# Reading a nanobody interface on plant myosin V

The starting design is a 116-residue nanobody that sits across a helix and neighbouring loops of myosin V from flowering plants, using both its binding loops (CDRs) and its framework.

Target sequence: MGTPPKVYEGSHIWVEDPEVVWIDGKVLKILGDEVEVETSDGRTVTASISKTYPKDEEDHAEGFNDMTKLSYMHEAGVLHNLEIRYQINKIYTYSGGILIAVNPFQRLPDLYDIKMMERYKGAPFGELSPHVFAIGEAAFRDMMNEGTSNSILVSGESGAGKTETSKTKTTKMLMQYLAYLGGHKEGEGRSVEQQVLEVGFVI

Starting nanobody: QLQLVESGGGLVQAGGSLRLSCTASGSAMVMGWFRQGPGKEREFVAYIGIRAGSTYYADSVKGRFTISRDNAKNTLYLQMNSLKSEDTAVYYCAAISIFDLEEEVWGKGTRVTVSS

In silico complex, binder last:
């Protein structure tokens, strides 16, 4: 395996910061086991090399929609990617097959309308921007093609009772999409969303 | 645990200015302001990305309000200029914690009254 990236004068790294958790900076000097870093907010700080992390040298204005494609997949890089995407109202991001959602402060018009549902219907997973509808589409196709049990994980913090808004919203939007795909039931008394729920809905 | 405390509300004449503050006791990815006028639903006003500093404003306040942050003091500001009677509301500071991106954290609010 190749050598991990080195810290050198002029390289870009993440250092811990008490106010923003991770702040990026440029290495000014290497002082034994420590580095002198000019942070992006203009400070000069000294940090232990063992507590720094390499920063992706390429800045992508829209970030990556799948974080398994980051050069360095660590806490600072992940948070930075999500922040870049949040700035352009992309509240959904993949990490492989997992959907990560960030709670939007503003309404995002059209994010869940019928035109958006039409766009995702039949679309292969990964071809469109990350979205809960892509998760629903993939689960629906798996159910229809194989009869395979599906687990859709809607993750959240274990703060039960006070933070159900984002989890509940994701679940509602998923159920609305599955209802859109299924239309009226035929022959049996169960709808498509009922069938998906019975197959697997793991929280 | 992230906590938010607003200050700076008060009574101000139309056309005047007021600056709101919100001090945070923890780390956030995004901080912003919401407001709730009498008999109305709470509505978004502005947000700022904590690390990137990028801002976004509701159309009703663009050009009149400026959101900013002092990272050293962990304090969020909302500078409100050219105030109108429809800006009368309780203003709430809100944040998205870096430890729970799906959860909003709210302050208790600070009241702004714009008189004619």
């Amino acid at each position: 395996m190749g050598t991990p990236p080195k810290v050198y004068e002029g390289s870009h790294i993440w250092v811990e910061d008490p106010e923003v958790v991770w702040i990026d900076g440029k290495v000014l000097k290497i002082l034994g086991d420590e580095v002198e870093v000019e942070t992006s907010d203009g400070r000069t700080v000294t940090a232990s090399i063992s507590k720094t992390y390499p920063k992706d040298e390429e800045d992508h204005a829209e970030g990556f929609n799948d974080m398994t494609k980051l050069s360095y997949m660590h806490e600072a890089g992940v948070l930075h990617n999500l922040e870049i995407r949040y700035q352009i109202n992309k509240i959904y991001t993949y990490s492989g097959g997992i959907l990560i959602a960030v709670n939007p402060f503003q309404r995002l018009p059209d994010l869940y309308d019928i035109k958006m549902m039409e766009r995702y219907k039949g679309a292969p997973f990964g071809e469109l921007s990350p979205h809960v509808f892509a998760i629903g589409e993939a689960a629906f196709r798996d159910m229809m093609n194989e009869g395979t049990s599906n687990s859709i994980l809607v993750s959240g913090e274990s703060g039960a009772g006070k933070t159900e808004t984002s989890k509940t919203k994701t679940t509602k939007m998923l159920m609305q999409y599955l209802a859109y795909l299924g239309g009226h039931k035929e022959g049996e008394g169960r709808s498509v969303e009922q069938q998906v729920l019975e197959v697997g809905f793991v929280i | 645990q992230l906590q938010l405390v607003e200050s700076g509300g008060g009574l101000v004449q139309a056309g005047g200015s007021l600056r709101l503050s919100c001090t945070a006791s923890g780390s956030a990815m995004v901080m912003g302001w919401f407001r709730q006028g009498p008999g109305k639903e709470r509505e978004f006003v502005a947000y700022i990305g904590i690390r990137a500093g990028s801002t976004y404003y509701a159309d009703s306040v663009k050009g009149r309000f400026t959101i900013s942050r002092d990272n050293a003091k962990n304090t969020l500001y909302l500078q409100m200029n050219s105030l109108k009677s429809e800006d009368t509301a309780v203003y709430y500071c809100a944040a998205i914690s870096i430890f729970d991106l799906e959860e909003e954290v709210w302050g208790k609010g600070t009241r702004v009254t714009v008189s004619s």

Numbering is sequential along each chain and follows no antibody scheme. The binder gathers hydrophobic side chains around target Tyr86 and Phe105, while its Arg51 pairs with target Glu83. All structures and binding effects here, however plausible, come from computation and have not been measured.

## The CDR loops

Binder Phe99, in CDR3, has no steady contact with the target, so what does p.Phe99Thr do? It is predicted to be tolerated. Threonine only grazes target Glu157, suggesting that this position contributes little. Like every variant that brings no gain, it is set aside.

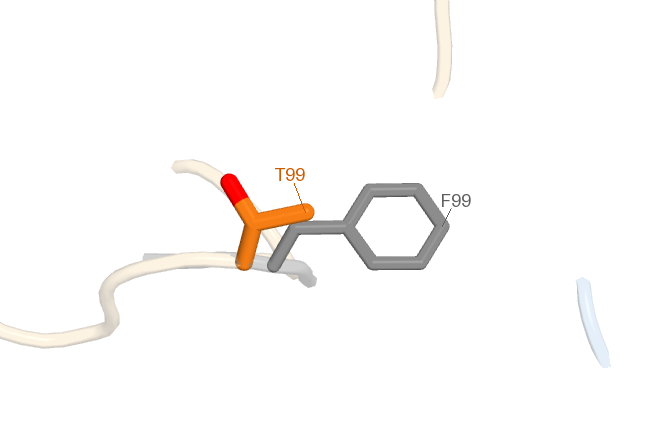
The p.Phe99Thr site, with no target residue near enough to draw; close-ups show old side chains in gray, new ones in orange and target residues in blue. In every panel, a dashed line is a polar contact in that particular model; the text counts only contacts that most of the models share.

What about p.Met31Tyr/p.Ile50Met, where the old residues brush target Phe105 and Val20, respectively? The prediction is essentially unchanged. Tyr31 remains peripheral and Met50 settles against target Val20, a contact that brings the pair no evident benefit.

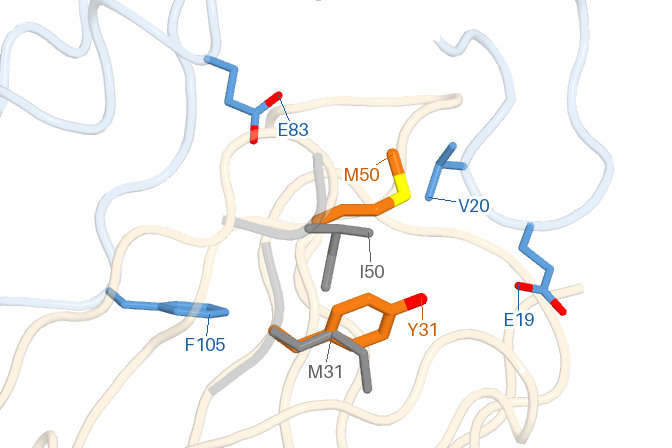
Mutations p.Met31Tyr/p.Ile50Met with target Glu19, Val20, Glu83 and Phe105.

Binder Ile98 rests on target Val21. How does p.Ile98Arg fare? It is predicted to be damaging. No reliable pose emerges, so contacts cannot explain the result, though a charge may be a poor partner for valine.

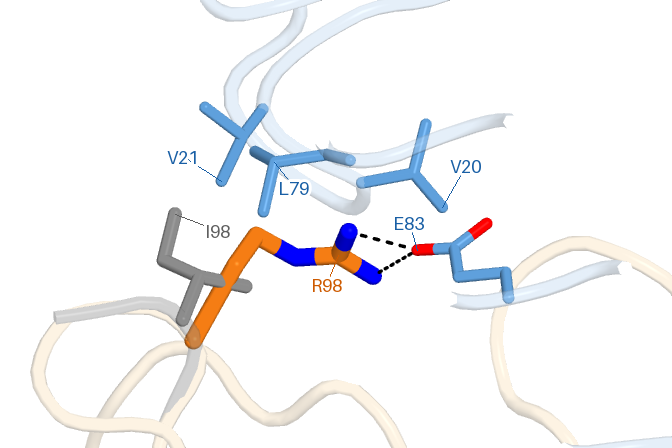
Mutation p.Ile98Arg with target Val20, Val21, Leu79 and Glu83.

Besides its salt bridge, binder Arg51 touches target Trp14 and Val20 and hydrogen-bonds to His80 and the Trp22 backbone. Binder Leu101 lies against target Val102 and bonds backbone to backbone with Asn103. What follows from p.Arg51His/p.Leu101Ala? The predicted effect is damaging, and the binder cannot be placed with confidence. Both side chains become shorter, and either could be responsible.

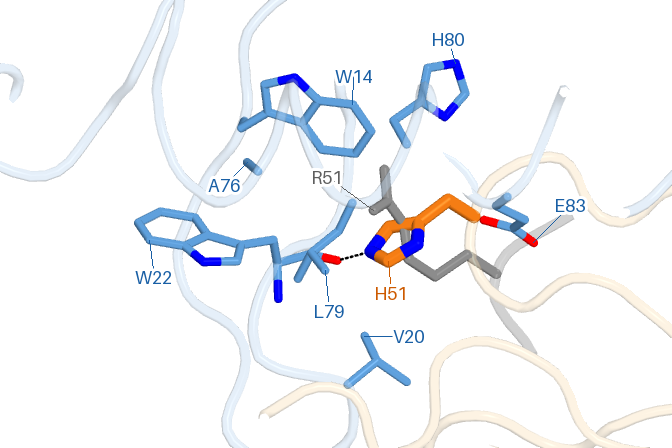
The p.Arg51His site with nearby target residues, including Trp14, Trp22, His80 and Glu83.

## Along the target helix

In CDR1, Met29 contacts target Glu83, Tyr86 and Val102. What happens with p.Met29Phe? This mutation is predicted to be strongly advantageous, giving a new best design so far. Phe29 keeps those partners and adds target Leu82, while the backbone of binder Ile50 gains a hydrogen bond to target Glu83. The rigid ring probably fills the space beside the helix better than flexible methionine.

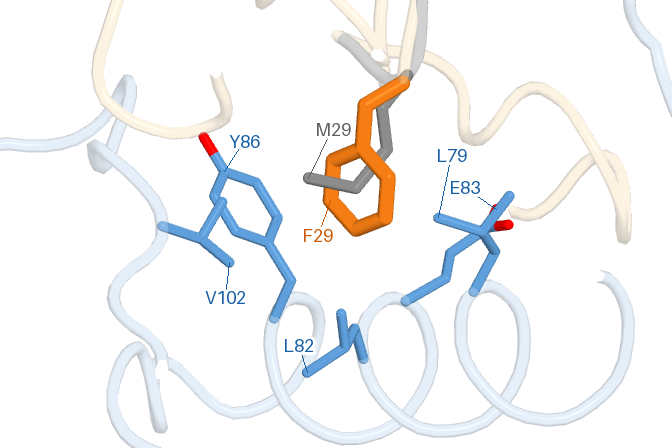
Mutation p.Met29Phe with target Leu79, Leu82, Glu83, Tyr86 and Val102.

Gly49, in CDR2, scarcely reaches target Glu83. What should we expect of p.Gly49Arg? It is predicted to be severely damaging. Arginine meets target Tyr86 and Gln87, but binder Ile50 loses its hold on target Val20 and Glu83, and binder Ser27 loses a hydrogen bond to target Glu19. Accommodating this long, charged side chain may disturb the surrounding fit.

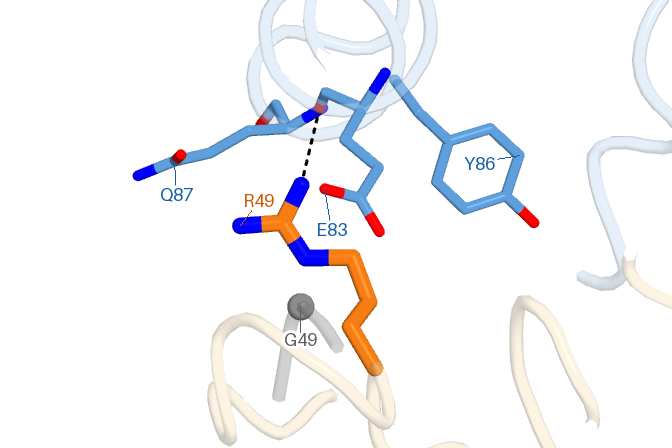
Mutation p.Gly49Arg with target Glu83, Tyr86 and Gln87.

Binder Val30 leans on target Tyr86 and Phe105. Does p.Val30Ala matter? It is tolerated in the prediction, without earning a place. Alanine only skims the two rings, but new contacts from binder Phe44 and Tyr47 to target Arg107 may compensate.

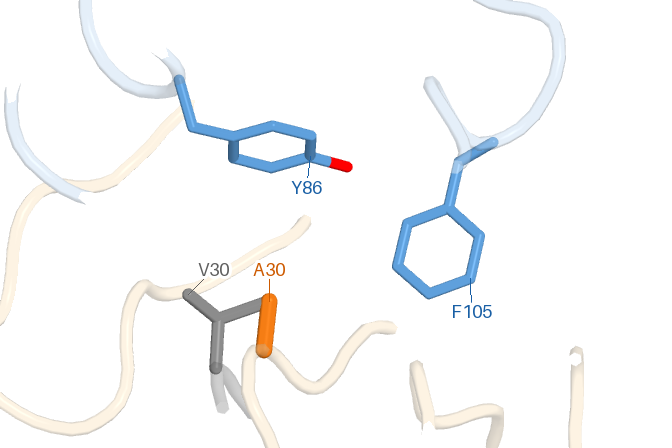
Mutation p.Val30Ala with target Tyr86 and Phe105.

Return to binder Gly49 and its faint contact with target Glu83: what does p.Gly49Leu do? It is predicted to be advantageous and is carried forward. Leucine fits against target Glu83, Tyr86 and Gln87. The pose shifts, and binder Arg51 gains a salt bridge to target Asp24 and a hydrogen bond to His80. Binder Ile50 loses the same contacts as with arginine, so that loss alone cannot explain the earlier result. A shorter, uncharged side chain seems to suit this spot better.

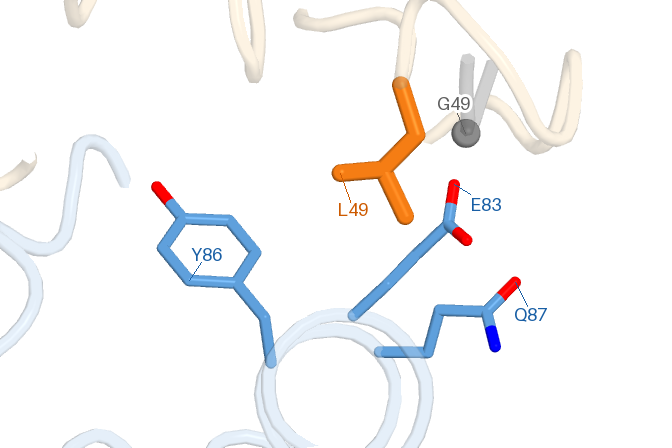
Mutation p.Gly49Leu with target Glu83, Tyr86 and Gln87.

## Around target Asn103 and Phe105

In CDR3, Ile96 presses on target Asn103 and Phe105, and Glu104 hydrogen-bonds to that same asparagine. How does p.Ile96Leu/p.Glu104Thr compare? The pair is advantageous by prediction, and both mutations join the best design so far. The new residues keep those contacts, while binder Leu101 and Glu102 gain backbone hydrogen bonds to target Asn103 and Ser166, respectively. The loop may seat better, though neither mutation can be credited alone.

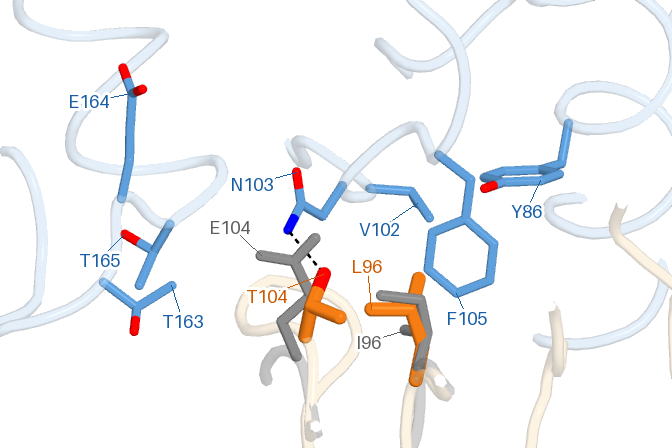
Mutations p.Ile96Leu/p.Glu104Thr with target residues including Val102, Asn103, Phe105 and Thr165.

With binder Leu96 against target Asn103 and Phe105, and binder Leu101 engaging target Val102 and Asn103, what comes of p.Leu96Ala/p.Leu101Phe? The variant is predicted to be highly damaging. Ala96 hardly reaches target Phe105. Phe101 contacts target Leu82, Ile100 and Val102 but lacks the backbone bond, and binder Arg51 loses target Asp24. Added bulk at one site apparently cannot repay these losses.

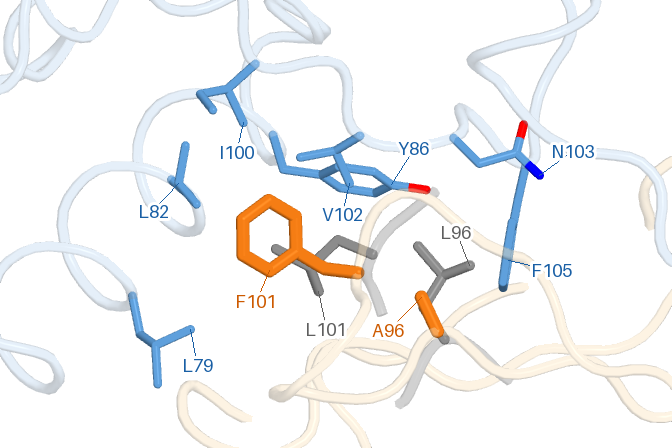
Mutations p.Leu96Ala/p.Leu101Phe with target residues including Leu82, Ile100, Val102 and Phe105.

Binder Tyr47, just before CDR2, spans target Tyr86 and Phe105. What is the effect of p.Tyr47Val? Here the prediction is a damaging one. Valine retains only target Phe105, and new contacts elsewhere fall short, suggesting that reaching both rings matters.

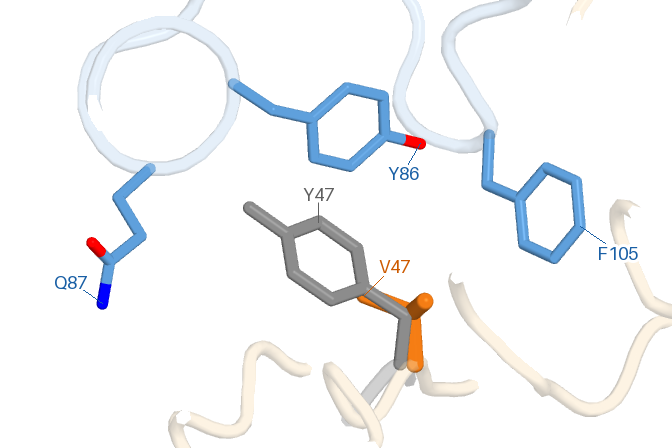
Mutation p.Tyr47Val with target Tyr86, Gln87 and Phe105.

And p.Glu103Gln, at a CDR3 residue lying against target Thr165? It is predicted to be neutral and is not kept. Glutamine makes the same contact, so the charge appears dispensable.

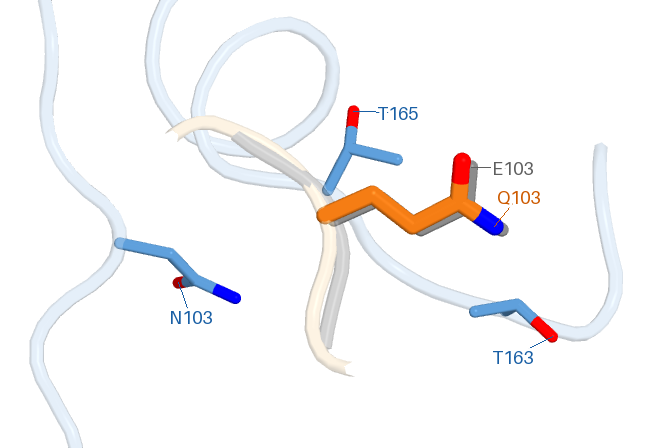
Mutation p.Glu103Gln with target Asn103, Thr163 and Thr165.

Binder Ala94 touches target Phe105, one of the two rings contacted by binder Tyr47. Where does p.Tyr47Ile/p.Ala94Phe lead? The combination is predicted to be severely damaging. There is no dependable pose to inspect, so a lost ring at position 47 and crowding at position 94 remain guesses.

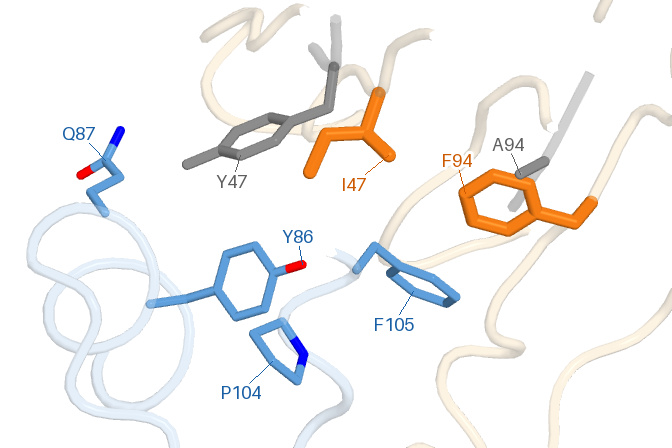
Mutations p.Tyr47Ile/p.Ala94Phe with target Tyr86, Gln87, Pro104 and Phe105.

## The salt bridges

Binder Glu102 pairs with target Lys167 and shares a backbone hydrogen bond with Ser166. What does p.Glu102Gln change? It is predicted to be tolerated, and glutamate stays. Glutamine gives up the salt bridge but still contacts both residues and bonds to the backbone of target Ala101, perhaps an even trade.

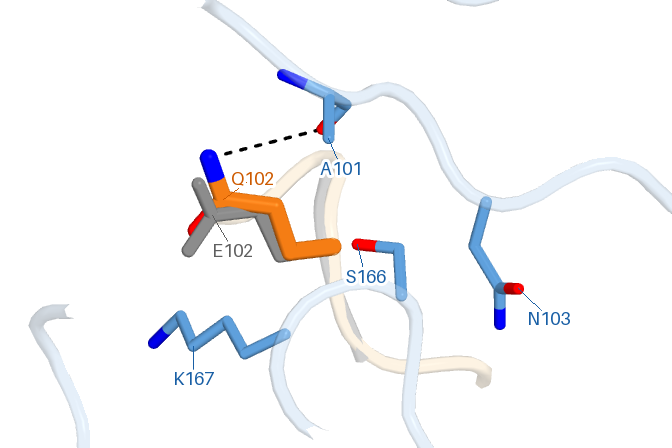
Mutation p.Glu102Gln with target Ala101, Asn103, Ser166 and Lys167.

Binder Ile50 grazes target Val20, while binder Arg51 bridges target Asp24 and Glu83 and contacts Trp14, Val20 and His80. How does p.Ile50Leu/p.Arg51His turn out? A damaging effect is predicted. Leu50 rests on target Val20, and His51 hydrogen-bonds to target Glu83 and the Val20 and Trp22 backbones, but both salt bridges disappear. Shorter, mostly neutral histidine is a plausible cause, although it is never tested alone.

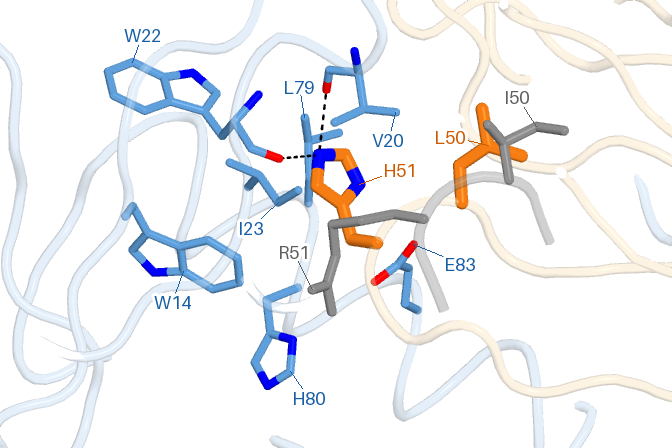
Mutations p.Ile50Leu/p.Arg51His with target residues including Trp14, Val20, Trp22, His80 and Glu83.

## The whole interface

The best design overall carries p.Met29Phe/p.Gly49Leu/p.Ile96Leu/p.Glu104Thr. It is predicted to be far better than the start, with a confidently modelled interface.

Final nanobody: QLQLVESGGGLVQAGGSLRLSCTASGSAFVMGWFRQGPGKEREFVAYILIRAGSTYYADSVKGRFTISRDNAKNTLYLQMNSLKSEDTAVYYCAALSIFDLEETVWGKGTRVTVSS

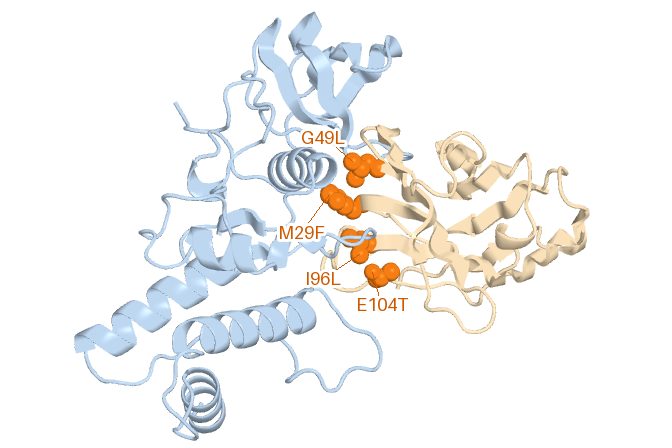
The final complex, with the target pale blue, the binder pale orange and side chains that differ from the start as orange spheres.

What, then, does this target want? The predictions favor hydrophobic cover from its helix to Phe105: on the binder, phenylalanine at 29, tyrosine at 47 and leucine at 49. They also favor binder Leu96 with Thr104, CDR3 backbone bonds to target Asn103 and Ser166, and probably arginine at 51 to meet target Asp24 and Glu83.

Binder positions 30 and 99 accept smaller residues, and either 102 or 103 can lose its charge. The predictions argue against arginine at 49 or 98 and valine at 47, and against the paired mutations that put histidine at 51, trade Tyr47 for bulk at 94, or shrink 96 while enlarging 101.